# Designing a helical minibinder against a DUF1059 protein

A tyrosine, next to an arginine on a short helix, marks the site studied here. The target was a DUF1059 domain-containing protein from unclassified Chloroflexota, and the binder was a 94-residue minibinder. All structures and outcomes below come from computational prediction, and real binding may differ.

Target sequence: MKIEVRCSPTADGYTCAVEVGDAGSVTRHTVQVSRSDMDRWAQGRSVDRLIRRSFEFLLEREPRESILRQFELSVIQRYFPDFDRVIKQPDPGDLPH

Starting binder: NSPEEEERKDREMREILAAMRELIAEIREAPAEELDALVERLGERVLALVARAQAAGLPEDQMQYVYVHAEAFLVAYRSQRRRREEEEGGGEGQ

Predicted starting complex, target first:
């Protein structure tokens, strides 16, 4: 499953276009990311990296067709209560040890 | 609405979506010969979950997510039907 992320700044954060692709078909999503979302969840990562990790989280839990086409990032926390804990974990390749 | 009511609706939403995801997975894994019988039975369950969400009074943004999952079930069925048709066509070009 391939995740392509493109984010642009807005007045109060970012708007991110996301494509989730497989074998010649894609689903397309638009995600609004607020400054408070960045403060809470970015953990020093770029918004592109945050969104990629957020979609990895979603795809472990629902098919791409079930992902909302347009939503605010905070919606994930509302419907997946462990999002806050999981997204704040280091990327797998970045673990200190 | 009160914080308790919002929490109840969020919990109801999460339960409904989890049940829908199970139905979507089941139709995606359906054997070709059982696909039509399964879609009828599982589709009734999908419609019942939509009705449950409506009866719970979920707000419009939550209902949108329920509808997206119901649509994902239909997309999964149509994808499996198309795959079955391609296999029956013996790999002829389309």
């Amino acid at each position: 499953m391939k995740i392509e992320v493109r984010c642009s700044p807005t007045a109060d954060g970012y708007t991110c276009a996301v494509e989730v692709g497989d074998a010649g078909s894609v689903t397309r999503h638009t995600v609004q990311v607020s400054r408070s979302d960045m403060d809470r969840w970015a953990q020093g990562r770029s918004v592109d990296r945050l969104i990629r990790r957020s979609f990895e989280f979603l795809l472990e839990r629902e098919p791409r067709e079930s992902i909302l086409r347009q939503f605010e990032l905070s919606v994930i926390q509302r419907y997946f209560p462990d999002f806050d804990r999981v997204i704040k974990q280091p990327d797998p390749g970045d673990l200190p040890h | 609405n009160s914080p308790e009511e919002e929490e109840r609706k969020d919990r109801e939403m999460r339960e409904i979506l989890a049940a829908m995801r199970e139905l979507i997975a089941e139709i995606r894994e359906a054997p070709a010969e059982e696909l039509d019988a399964l879609v009828e039975r599982l589709g009734e369950r999908v419609l019942a979950l939509v009705a449950r969400a409506q009866a719970a009074g979920l707000p419009e943004d939550q209902m949108q997510y329920v509808y997206v999952h119901a649509e994902a079930f239909l997309v999964a069925y149509r994808s499996q039907r198309r795959r079955r048709e391609e296999e029956e066509g013996g790999g002829e070009g389309q």

At the start, binder helices 1 and 3 met the target's Y79 and R78, along with a stretch running from its R61 to L68. Each step tested an edit on the working design, the best binder up to that point.

## 1. S79R

Binder S79, on helix 3, had no lasting contact with the target. With arginine there, the predicted hold was firmer than the starting design's, and the edit was kept. The new side chain formed a salt bridge with target E65, which probably outweighed its proximity to the positive target R64. Binder L17 also came to rest against target Y79.

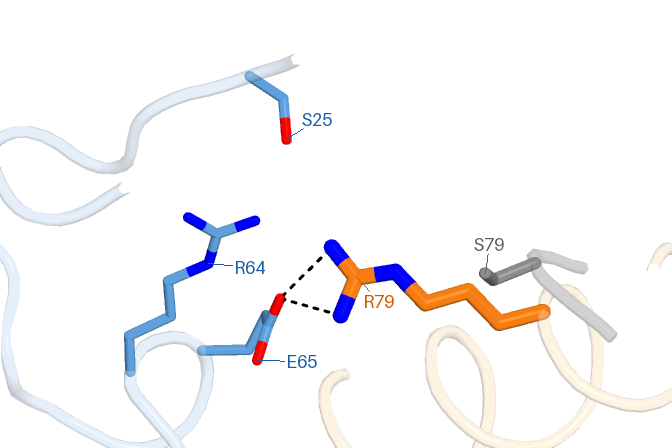
S79R near target R64 and E65, with the old side chain gray, the new one orange and target residues blue. Dashes in these pictures mark polar contacts in a single prediction; the text counts only contacts that most of the models share.

## 2. V68I

Binder V68, on helix 3, lay against target S66. Under V68I, predicted binding was better, and the edit joined the working design. Isoleucine still met S66 and also reached target L68, so its extra carbon likely extended the hydrophobic packing.

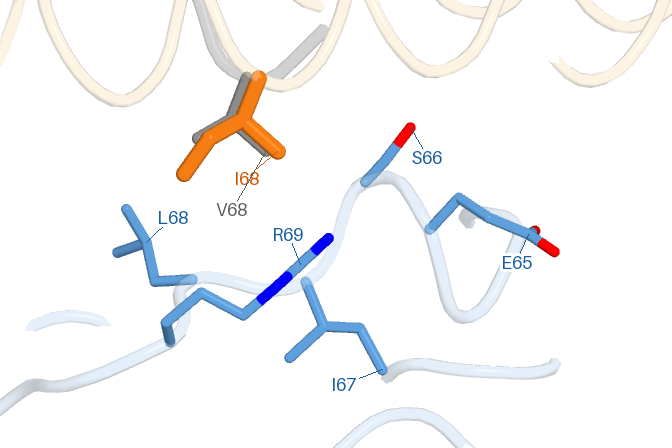
V68I with target S66 and L68.

## 3. A72M

Binder A72, on helix 3, sat against target E65 and S66. Introducing methionine loosened predicted binding greatly, and the edit was dropped. The variant could not be placed reliably on the target, which suggested too little room for a long side chain.

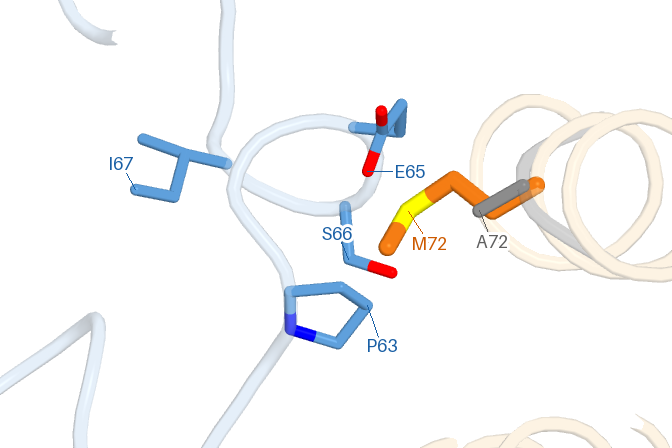
A72M, laid onto the earlier design's pose, with target E65 and S66.

## 4. R14Q

Binder R14, on helix 1, hydrogen-bonded to the backbone of target R78 and lay against target Y79 and P81. With glutamine, predicted affinity fell sharply, so arginine stayed. The shorter side chain only grazed these residues, probably lacking the reach, and binder Q62 lost a hydrogen bond to Y79.

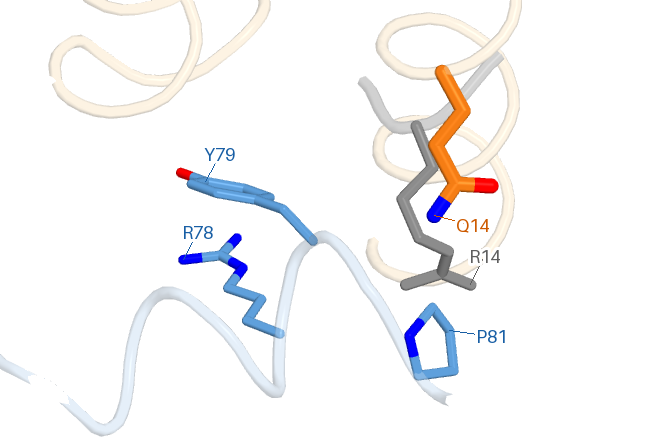
R14Q with target R78, Y79 and P81.

## 5. A72K

Lysine replaced the binder alanine lying against target E65 and S66. The computed comparison with the working design came out far worse, and the edit was rejected. No trustworthy pose emerged. A positive charge might suit E65, but apparently could not make up for the added length.

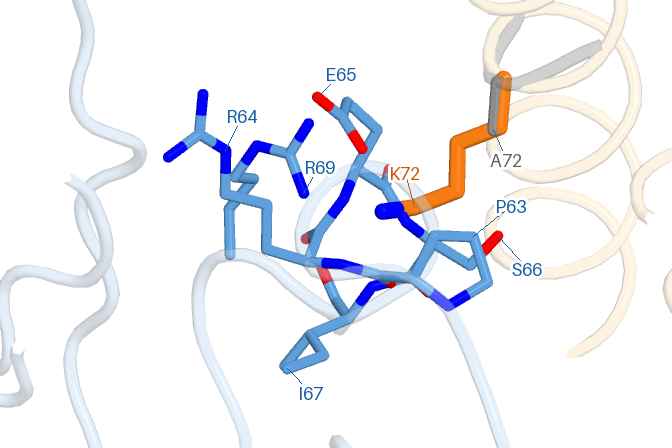
A72K, laid onto the earlier design's pose, with target E65 and S66.

## 6. A72F

The same binder alanine, beside target E65 and S66, became phenylalanine. Its predicted hold was looser than the working design's, and alanine remained. The ring met target P63 and E65 but not S66, while binder V75 lost contact with E65. Its bulk probably disturbed the close approach of helix 3.

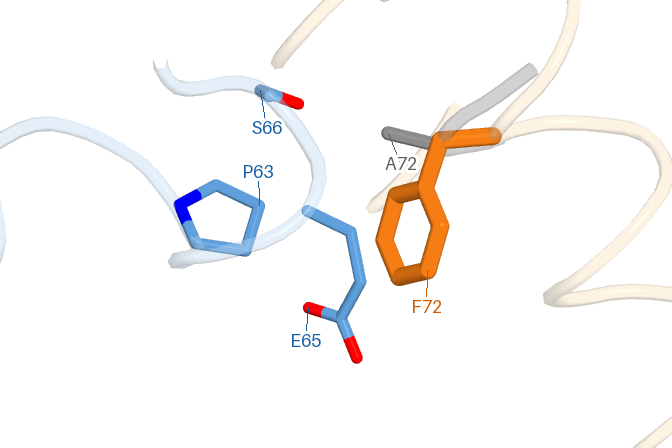
A72F with target P63, E65 and S66.

## 7. D10E

Binder D10, on helix 1, lay against target R78 and formed a salt bridge with it. Under D10E, predicted binding was far worse, so aspartate stayed. Glutamate retained the bridge without the packing, and binder Q62 lost its hydrogen bond to target Y79. Matching charge evidently did not ensure a matching fit.

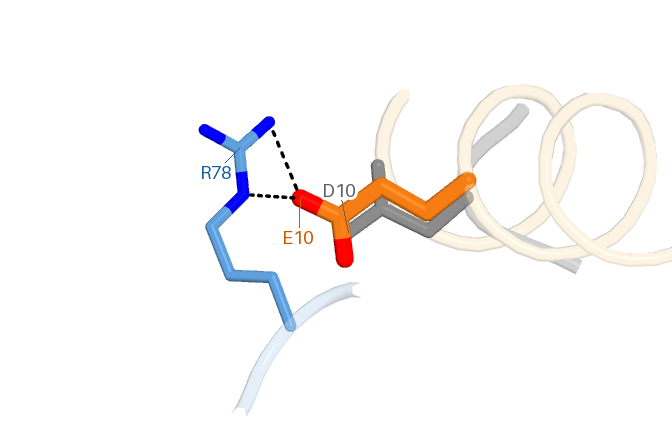
D10E with target R78.

## 8. R14D

Aspartate replaced binder R14, which bonded to the target R78 backbone and touched target Y79 and P81. The edit greatly loosened predicted binding and was discarded. The complex had no dependable pose. Aspartate is short and ordinarily cannot donate a side-chain hydrogen bond, so it probably could not take over arginine's role.

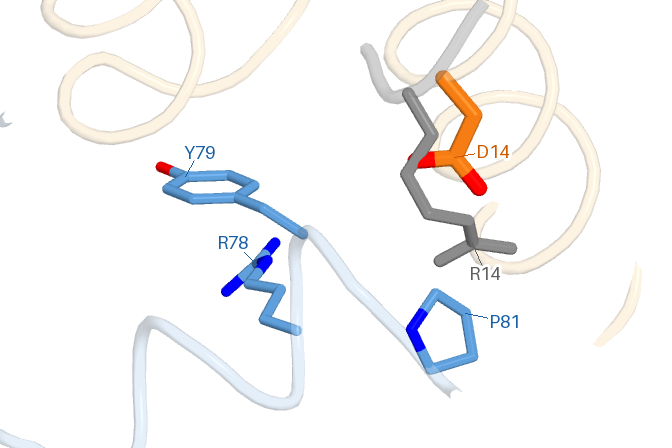
R14D with target R78, Y79 and P81.

## 9. I24Q

Binder I24, on helix 1, only brushed target P63 and S66. With glutamine, predicted affinity dropped steeply, and the edit was set aside. Q24 gained a hydrogen bond to S66, so the contacts did not explain the loss. Isoleucine may have supported the binder's own helical packing.

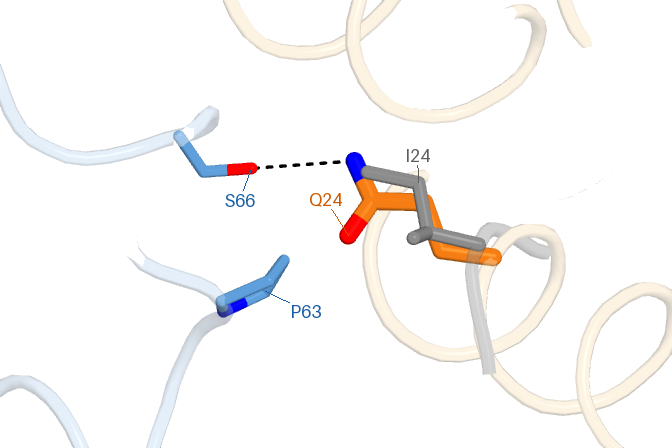
I24Q with target P63 and S66.

## 10. R28F

Binder R28, on helix 1, made glancing contact with target P63. Phenylalanine was computed to bind far worse, so arginine was retained. The ring found no stable partner on the target, though losing so faint a contact hardly accounted for the size of the effect.

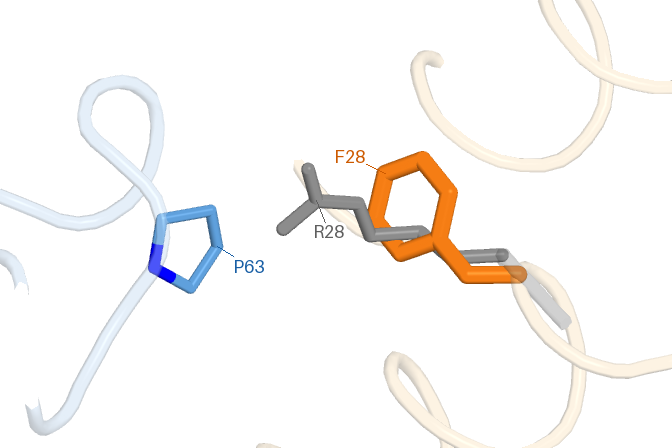
R28F with target P63.

## 11. M13V

Binder M13, on helix 1, rested against target Y79. With valine, the predicted hold was far firmer, and the edit entered the working design. V13 still met Y79, while binder Q62 gained packing against target R78 and gave up its hydrogen bond to Y79. The compact side chain may have allowed a closer fit. That hydrogen bond was evidently dispensable, so its loss alone was unlikely to explain steps 4 and 7.

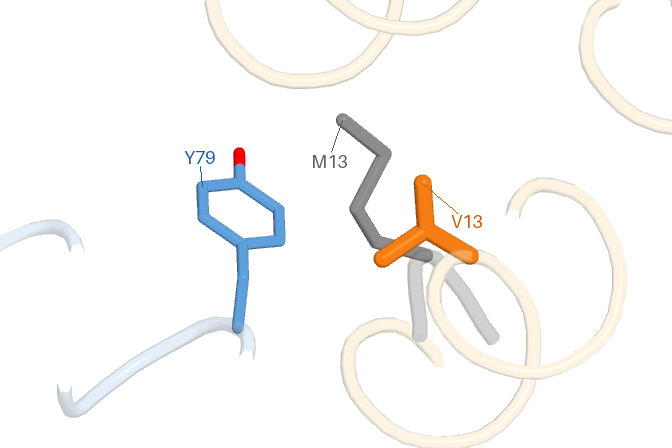
M13V with target Y79.

## 12. R21K

Binder R21, on helix 1, formed a salt bridge with target E62 and lay against both E62 and target F80. Under R21K, predicted binding was worse, and arginine stayed. Lysine preserved the interactions with E62 but missed F80, suggesting that arginine's longer, flat-ended side chain offered more than charge.

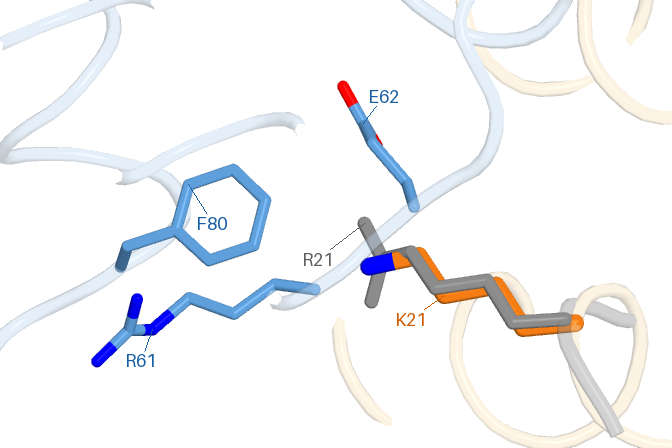
R21K with target E62 and F80.

## 13. I24Y

Tyrosine replaced binder I24, which skimmed target P63 and S66. The edit weakened predicted binding greatly and was not kept. The ring settled against P63, but binder Q62 lost its packing with target R78 and Y79. The larger residue may have shifted the binder at the expense of the site's other end.

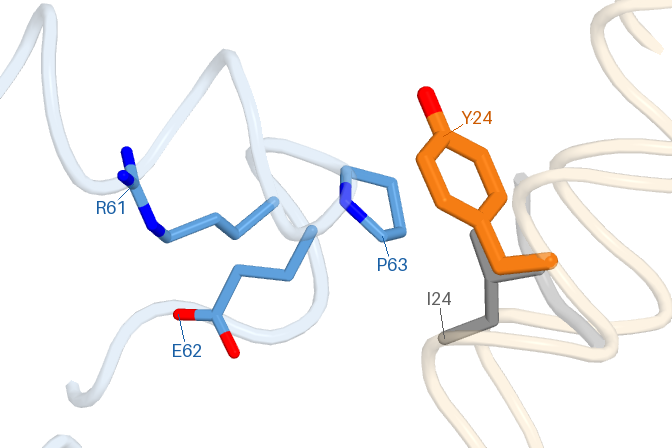
I24Y, with the old binder laid onto the new pose, near target P63.

## 14. D61F

Binder D61, on helix 3, formed a salt bridge with target R78. With phenylalanine, predicted affinity slipped, so aspartate remained. The ring met the target's L68, V75 and Y79, but the bridge disappeared, as did binder Q62's packing with R78. The new hydrophobic contacts apparently did not repay those losses.

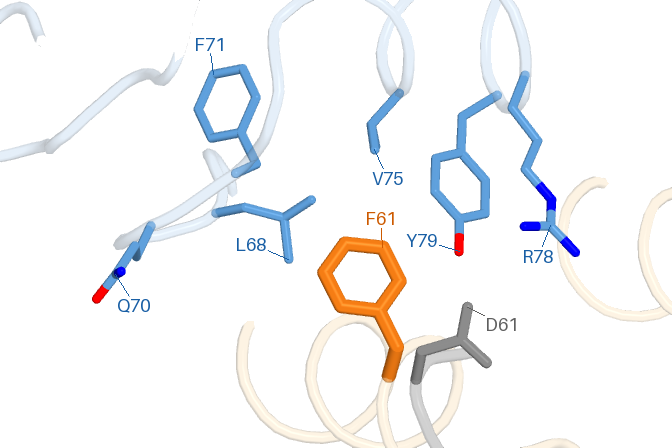
D61F with target L68, V75, R78 and Y79.

## 15. R14Y

Tyrosine replaced binder R14, with its bond to the target R78 backbone and its contacts with target Y79 and P81. The prediction was worse than for the working design, and the edit was dropped. Y14 merely grazed Y79 and P81, the backbone bond was gone, and binder Q62 no longer lay against R78. The rigid ring probably could not follow arginine's path.

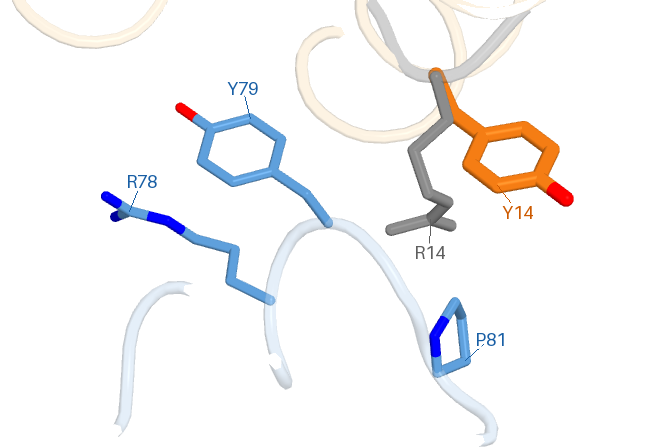
R14Y with target R78, Y79 and P81.

## 16. A72R

Binder A72, still against target E65 and S66, became arginine. The predicted hold was far looser, and alanine stayed. As with methionine and lysine, no reliable pose was found. Every larger residue tried here did worse, pointing to limited space, although the contacts did not explain why phenylalanine cost least.

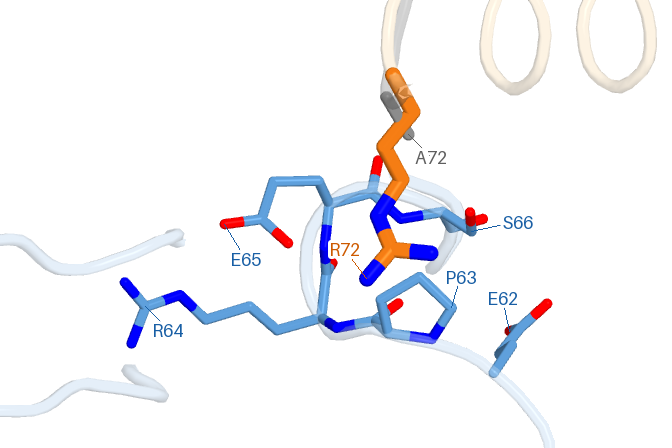
A72R, laid onto the earlier design's pose, with target E65 and S66.

## 17. Y65L

Binder Y65, on helix 3, hydrogen-bonded to target E62 and lay against target L68 and Y79. Under Y65L, predicted binding was far worse, so tyrosine was retained. Leucine kept the hydrophobic contacts but could not make the hydrogen bond. Binder R21 also lost its bridge to E62, and binder Q62 its packing with target R78. The tyrosine hydroxyl may have helped position E62 for R21.

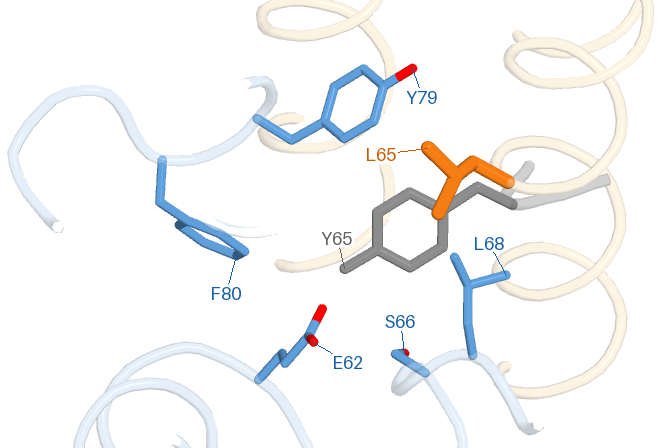
Y65L with target E62, L68 and Y79.

## 18. R21F

Phenylalanine replaced binder R21, the salt-bridge partner of target E62 and neighbor of target F80. The edit loosened predicted binding greatly and was rejected. The ring touched target R61, E62 and P63, but the bridge and the F80 contact vanished, and binder I68 parted from target L68. Since lysine had cost less, positive charge probably mattered here.

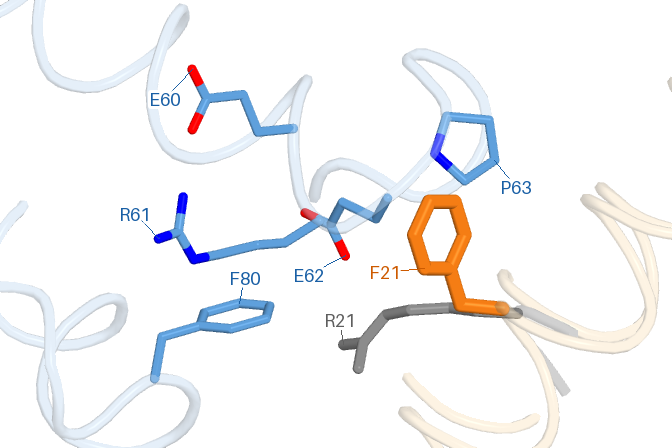
R21F with target R61, E62, P63 and F80.

## 19. R14W

Tryptophan replaced binder R14 beside the target's R78 backbone, Y79 and P81. Predicted affinity declined, and arginine remained. W14 preserved the backbone hydrogen bond and lay against all these residues, but binder Q62 lost its packing with R78. The bulky ring may have reproduced the local contacts while disturbing the fit nearby.

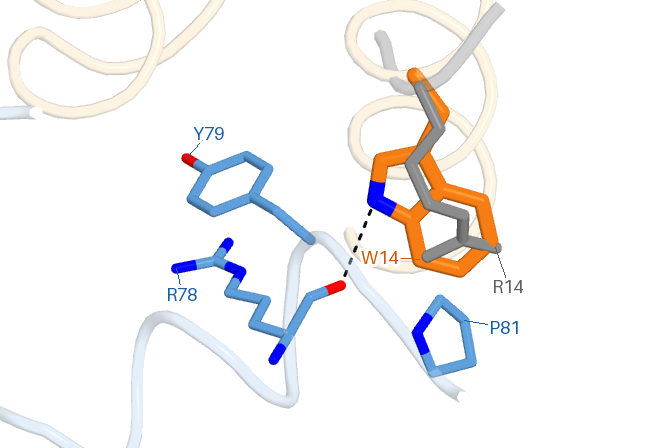
R14W with target R78, Y79 and P81.

## What this target wants

The best design overall was M13V/V68I/S79R. It had a confidently modelled interface and was predicted to bind far better than the starting binder.

Final binder: NSPEEEERKDREVREILAAMRELIAEIREAPAEELDALVERLGERVLALVARAQAAGLPEDQMQYVYIHAEAFLVAYRRQRRRREEEEGGGEGQ

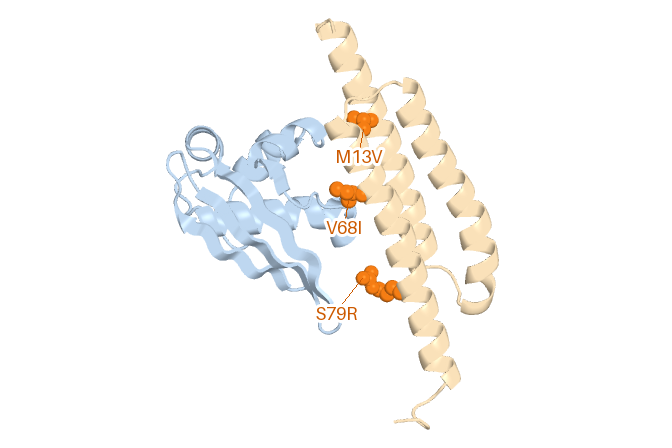
The final complex, with the target pale blue, the binder pale orange and side chains that differ from the start as orange spheres.

Around target Y79, the predictions favored a compact valine at binder position 13, accompanied by binder L17, Q62 and Y65. Target R78 was best served by aspartates at binder positions 10 and 61, with binder R14 bonding to its backbone. At target E62, the favored arrangement was a salt bridge from binder R21 and hydrogen bonds from binder Y65 and H69. Further along helix 3, the predictions preferred isoleucine at 68 to reach target L68, a small alanine at 72, and arginine at 79 to pair with target E65.

The predictions argued against enlarging binder position 72, trading these polar partners for hydrophobic residues, or assuming that a swap of like charge was harmless. Binder I24 and R28 were also best left alone despite their faint contacts. A new contact was no guarantee of better predicted binding, especially when existing ones were lost.